The target was the bacterial HTH-type transcriptional repressor ComR.

Target sequence: MARTGRPRAFNRDEAVAAAMLLFWEHGYESTSLAQLRAAMGDISAASFYAAFESKESLFREVMDQYISTYGQVSESFRDTSLTSKTAIEQGLRQSARMQTESSHPLGCLLILSAVNCSPEQQHIREMLAKERARVNGWLKGCIERAVVNGELPGSTDIPMLVTLFETFLQGISTQARDGVSYEALDAAITQLMSVWDALSTKSG

Starting minibinder: GRIAELEARIAEIMDQLVAVYAKLHRLGNKGMTGSAEFLRLKAEAEALRREKHRVQKQLAEAEAAAQ

Structure prediction before any mutation:
């Protein structure tokens, strides 16, 4: 028989996941330390601060876990083995599917957190903006590759196209949170990609 | 008043949703996404989201009437 101790050890990964679900559903500012501690198994304030130092530091861990799991839906934008059309369409559909799944909060944690941050949360806003800029860079690179590779004509208005797809990508979050179905988003993505098709047939 | 009561109801539903999502997360980590329990919890989450949407509409109506 193993030495007697507490049968439940503090599981950091589960605690971060619990915090992620709270921040995702309620928002960063609306989530209290009491709610976080309760969701982590009614841990003491001392235990909370020993593990995470602050609510802000915890949110940074939550953001990292989200990006490495639910947030992987944009990885296709940097997959150079795909055509750029396929990379974009796949990323949009994977984003829509993840954000409309009923087994977790609807929408994207990162986009929804960005729209709800107060000026007092500047460090949170900067963390979120950095991640948006990273994804935007992947999308921009994907579209630039399409021009270089001849998928799109040399005359392509790259900034306009980046804005078009980025706007749609970010808009998925509020649509999904408001209950727009995957099927509706899927149909909208089909129409959006017809713009790509029209541009790809123009002579440069 | 009514606005405060509707706001409290929404917060309560959100707390209930997070509890359901935590159970779904744990079952997913165990590879049990096809289990009867997982499917029941998904249905519960969907029902809570519908109720939240309904109360949010009532709140919006109450706020507009207070303008």
């Amino acid at each position: 028989m193993a030495r007697t101790g507490r049968p439940r050890a503090f599981n950091r990964d589960e605690a971060v996941a619990a915090a992620m679900l709270l921040f995702w559903e309620h928002g960063y500012e609306s989530t209290s330390l009491a709610q976080l501690r309760a969701a982590m198994g009614d841990i003491s304030a001392a235990s909370f601060y020993a593990a995470f130092e602050s609510k802000e530091s915890l949110f940074r861990e939550v953001m990292d876990q989200y990006i490495s799991t639910y947030g992987q839906v944009s990885e296709s934008f940097r997959d150079t083995s795909l055509t750029s059309k396929t990379a974009i369409e796949q990323g949009l559909r994977q984003s829509a599917r993840m954000q409309t799944e009923s087994s977790h909060p609807l929408g994207c944690l990162l986009i929804l957190s960005a729209v709800n941050c107060s000026p007092e949360q500047q460090h949170i806003r900067e963390m979120l903006a950095k991640e948006r800029a990273r994804v935007n860079g992947w999308l921009k690179g994907c579209i630039e590759r399409a021009v270089v590779n001849g998928e799109l004509p040399g005359s392509t208005d790259i900034p306009m196209l980046v804005t078009l797809f980025e706007t749609f990508l970010q808009g998925i979050s509020t649509q999904a949170r408001d209950g727009v179905s995957y099927e509706a988003l899927d149909a909208a993505i089909t129409q959006l990609m017809s713009v790509w098709d029209a541009l790809s047939t123009k002579s440069g | 008043g009514r606005i405060a009561e509707l706001e409290a109801r929404i917060a309560e539903i959100m707390d209930q949703l997070v509890a359901v999502y935590a159970k779904l997360h744990r079952l997913g980590n165990k590879g049990m996404t096809g289990s009867a329990e997982f499917l029941r919890l998904k249905a519960e989450a969907e029902a809570l989201r519908r109720e939240k949407h309904r109360v949010q509409k009532q709140l919006a109506e109450a706020e507009a009437a207070a303008q």

All structures and binding changes here were predicted by computation, not measured.

Round 1 made the mutation A45→R in the binder's second helix, and the variant was predicted to bind far more loosely than the start. Alanine had only grazed the target's S102, and with arginine the binder could not be placed reliably. There may have been too little room for a long, charged side chain, and A45 stayed.

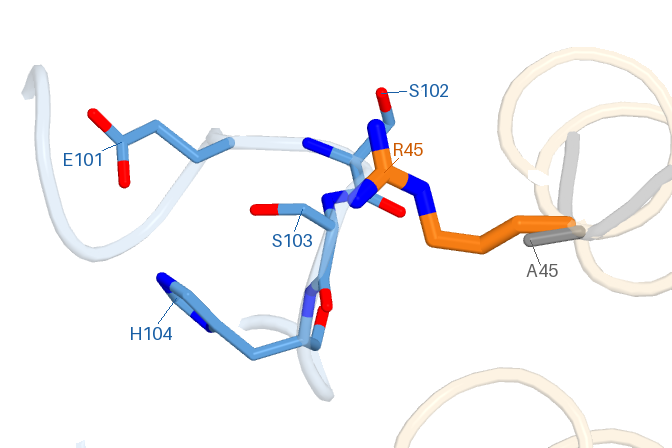
A45→R overlaid on the earlier pose, with the old side chain in gray, the new one in orange, and target residues E101, S102, S103 and H104 in blue. These views use one predicted model apiece and draw its polar contacts as dashes; the text follows the consensus of the predictions, so the two can differ.

In round 2, predicted affinity following L17→V, in the first helix, turned out much lower. Leucine had rested against the target's E25, whereas valine left no convincing bound arrangement. Valine is shorter and less comfortable in a helix, and either trait could have mattered.

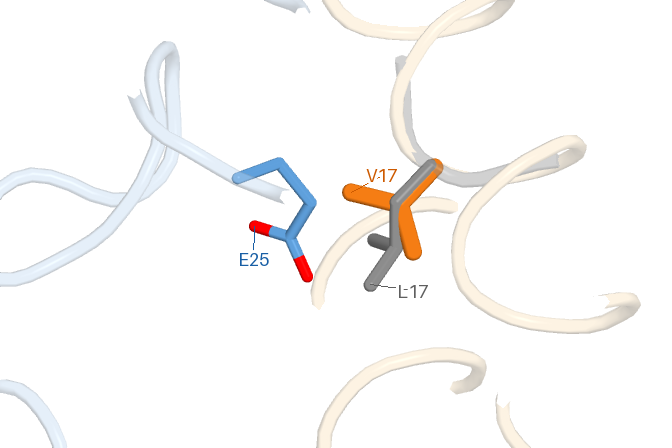
L17→V overlaid on the earlier pose, beside the target's E25.

Round 3 tried V18→I, which ranked lower for predicted binding than the best design so far, still the starting sequence. Valine had nestled against the target's L21, L22 and E25. Isoleucine lost L21, and the binder's D15 lost its hydrogen bond to the target's H26, suggesting that one extra carbon disturbed a close fit.

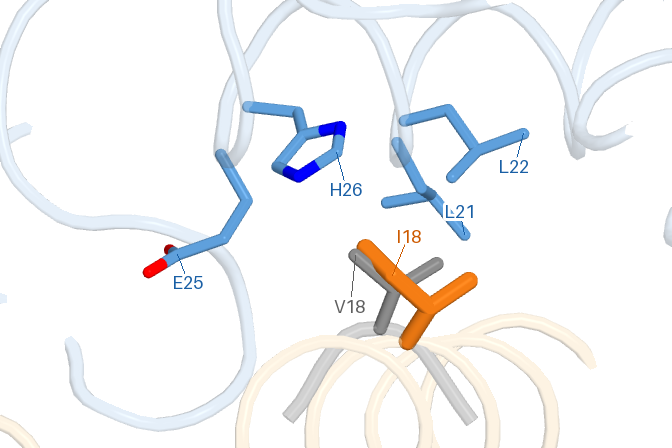
V18→I with target residues L21, L22, E25 and H26.

In round 4, N29→P in the first helix was roughly neutral for modelled binding. Neither asparagine nor proline made lasting contact with the target, which probably explains the indifference. The mutation was not kept.

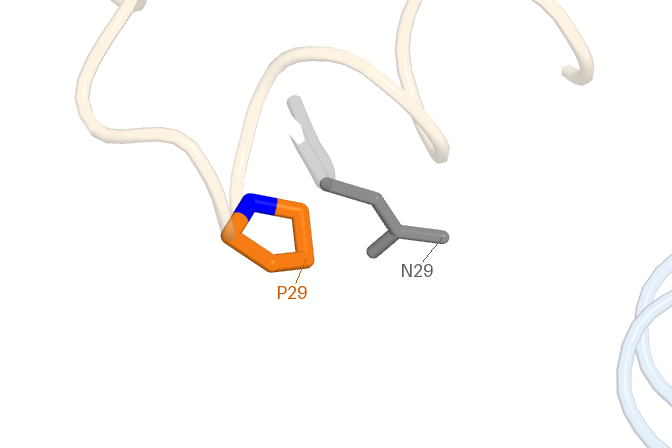
N29→P, with no target residue near enough to draw.

Round 5's K42→H variant performed far worse in the predictions than the best design so far. This second-helix lysine had only brushed the target's S102, yet with histidine the binder's placement became uncertain. So faint a contact does not explain so large a drop.

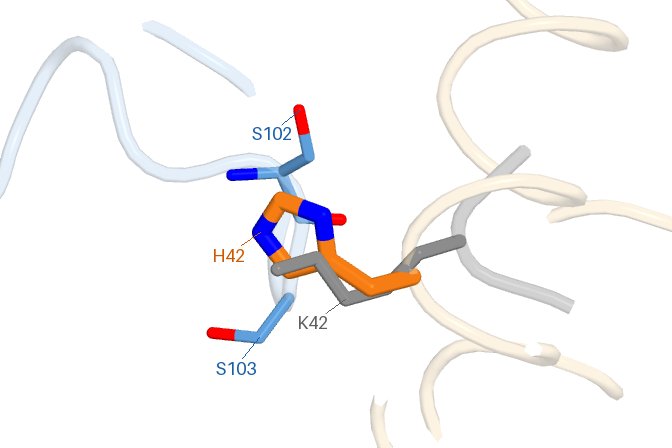
K42→H near the target's S102 and S103.

With A11→G in round 6, the binder was predicted to hold the target more tightly. Alanine and glycine both just skimmed the target's H26 from the first helix, so the contacts offer no explanation, and glycine usually makes helices less stable. G11 was carried forward in the new best design so far.

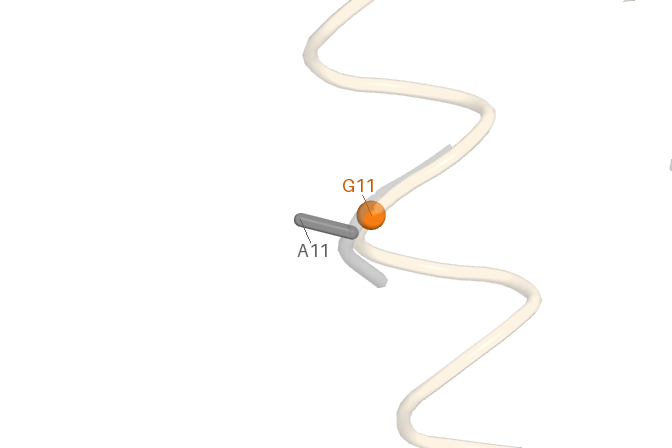
A11→G, with no target residue within drawing distance.

In round 7, computed affinity after V18→N came out much lower. Valine's packing against the target's L21, L22 and E25 gave way to a complex with no dependable arrangement. Asparagine is similar in size but polar, and likely a poor partner for two oily leucines.

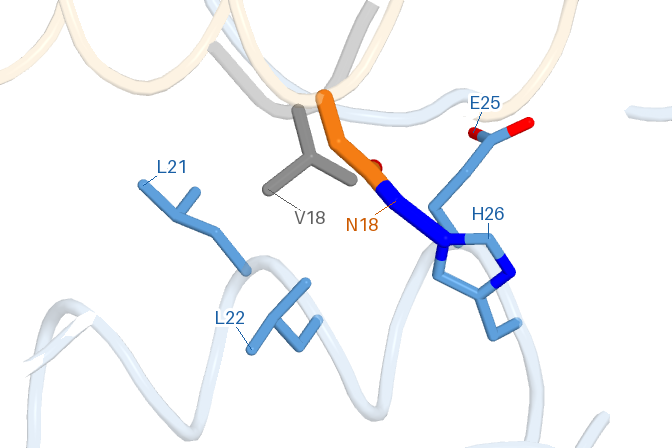
V18→N alongside target residues L21, L22, E25 and H26.

Round 8 brought R49→Q, which ranked far above the best design so far for predicted binding. In the G11 design, this second-helix arginine had lain against the target's loop residues S102 and L106. Glutamine kept both contacts and hydrogen-bonded to the S102 backbone, as arginine had in the starting design. The binder's K42 also gained a salt bridge with the target's E101. A shorter, neutral side chain may have let the helix settle better against the loop, and Q49 was kept.

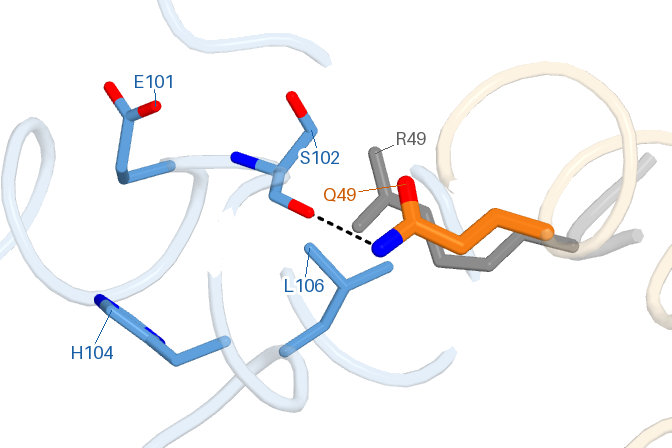
R49→Q with the target's E101, S102, H104 and L106.

In round 9, H53→L was predicted to be about neutral for binding. Histidine, further along the second helix, had hydrogen-bonded to the backbone of the target's R177 and leaned on D178. Leucine gave up that bond but touched both D178 and G179, perhaps an even trade. H53 remained.

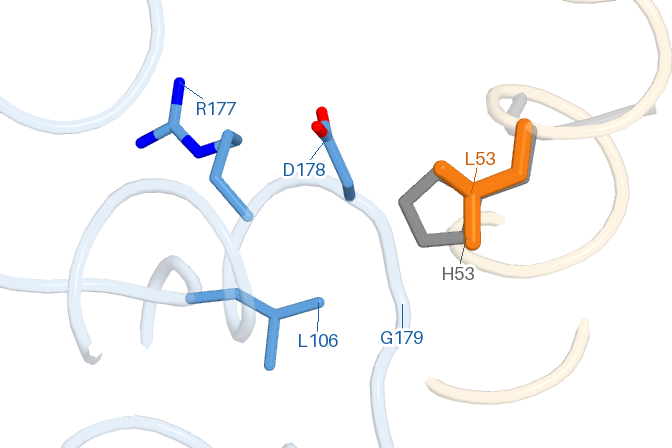
H53→L among target residues L106, R177, D178 and G179.

Round 10's K42→R variant performed about on par with the best design so far in the modelling. Arginine lost lysine's salt bridge to the target's E101 and scarcely reached S102, while the binder's Q49 lost its backbone hydrogen bond. The contacts do not show why this cost so little, though it cautions against crediting those two bonds alone for round 8. K42 was retained.

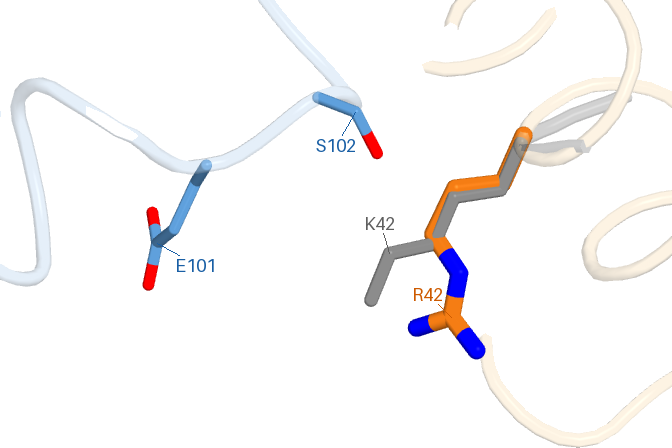
K42→R beside the target's E101 and S102.

With L17→N in round 11, the binder was expected to hold the target more loosely. Leucine's packing against the target's E25 dwindled to a glancing touch. Together with the valine result, this suggested that the position needed enough nonpolar reach to lie along the glutamate's carbon chain.

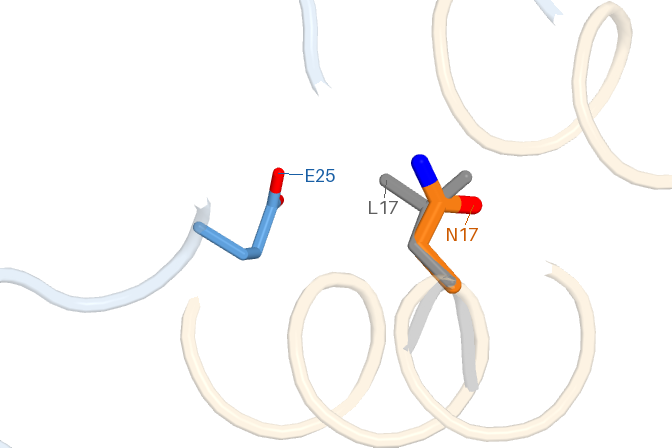
L17→N next to the target's E25.

In round 12, modelled affinity following Q49→K fell sharply. Glutamine had hydrogen-bonded to the target's S102 backbone and packed against S102 and L106, but the lysine variant found no trustworthy position. With both lysine and arginine well behind glutamine, a long, positively charged side chain seemed ill suited here.

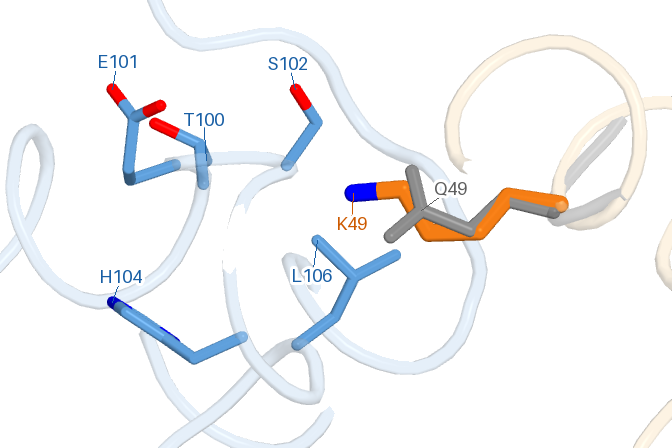
Q49→K overlaid on the earlier pose, with target residues T100, E101, S102, H104 and L106.

Round 13 tested V18→Y, which ranked far below the best design so far for computed binding. Tyrosine still met the target's L21 and L22 but exchanged E25 for A39, and the binder's H25 picked up a contact with L21. The bulky ring probably distorted the fit in a way the new contacts could not repay.

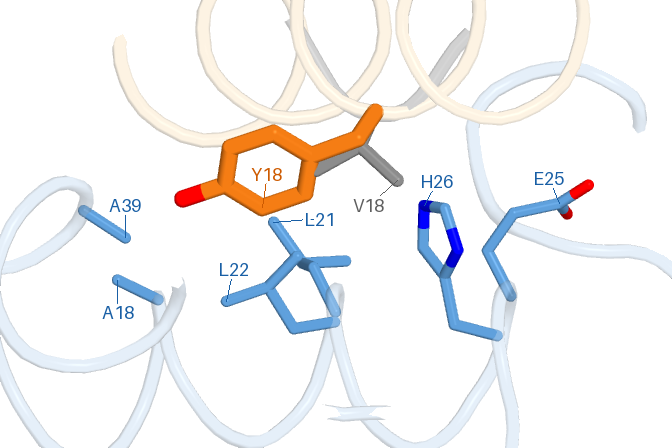
V18→Y with the target's A18, L21, L22, E25, H26 and A39.

In round 14, A22→S was essentially neutral for predicted binding. Both small side chains made only passing contact with the target's L21 from the first helix, so the added hydroxyl apparently found nothing useful to do. Serine was not adopted.

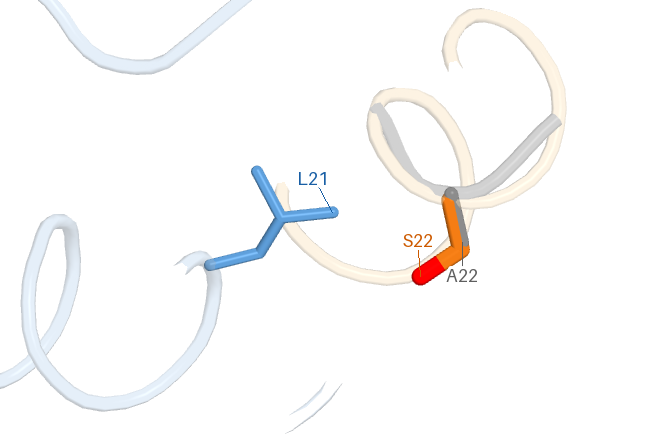
A22→S near the target's L21.

Round 15's A22→I variant was predicted to perform better than the best design so far. Where alanine had hardly reached the target's L21, isoleucine packed against the target's A18, and the binder's R26 gained a salt bridge with the target's E14. The larger nonpolar side chain plausibly bridged a gap that alanine and serine left open, and it was kept.

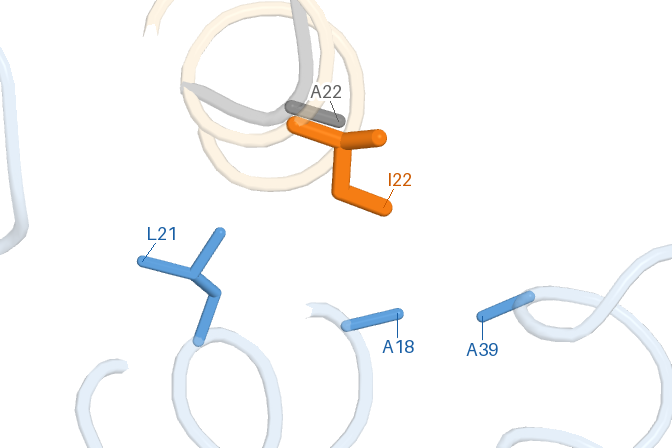
A22→I with target residues A18, L21 and A39.

The best design overall combined A11→G, R49→Q and A22→I, and its predicted binding was far better than that of the start.

Final sequence: GRIAELEARIGEIMDQLVAVYIKLHRLGNKGMTGSAEFLRLKAEAEALQREKHRVQKQLAEAEAAAQ

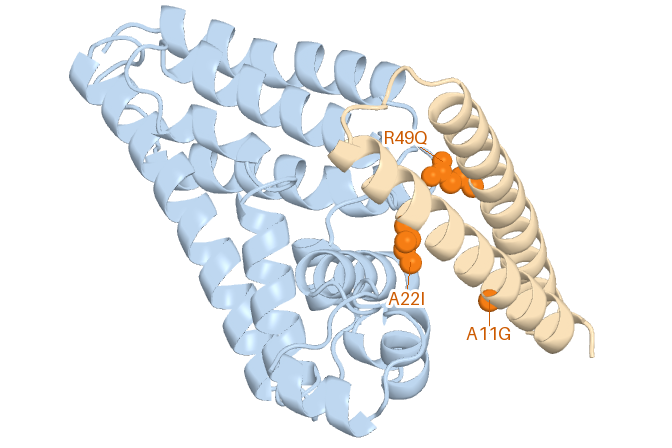
The whole final complex, with the target in pale blue, the binder in pale orange and the side chains that differ from the start as orange spheres.

Against ComR's helical surface, the predictions favored well-sized nonpolar side chains on the binder's first helix: leucine at 17, compact valine at 18 and isoleucine at 22. The binder's M14, Y21, L24 and H25 added packing, while its D15 and R26 made polar links to the target's H26 and E14, though none of these six was varied. Glycine was preferred to alanine at 11, for unclear reasons.

On the second helix, the predictions favored neutral glutamine at 49, facing the target's S102 and L106. Around it, the binder's K42, E46, K52 and H53 made polar contacts with the target's E101, S102, E25 and R177 backbone, respectively, although arginine at 42 and leucine at 53 were tolerated. The modelling argued against larger or polar residues at binder position 18, shorter or polar ones at 17, histidine at 42, arginine at 45 and positively charged side chains at 49.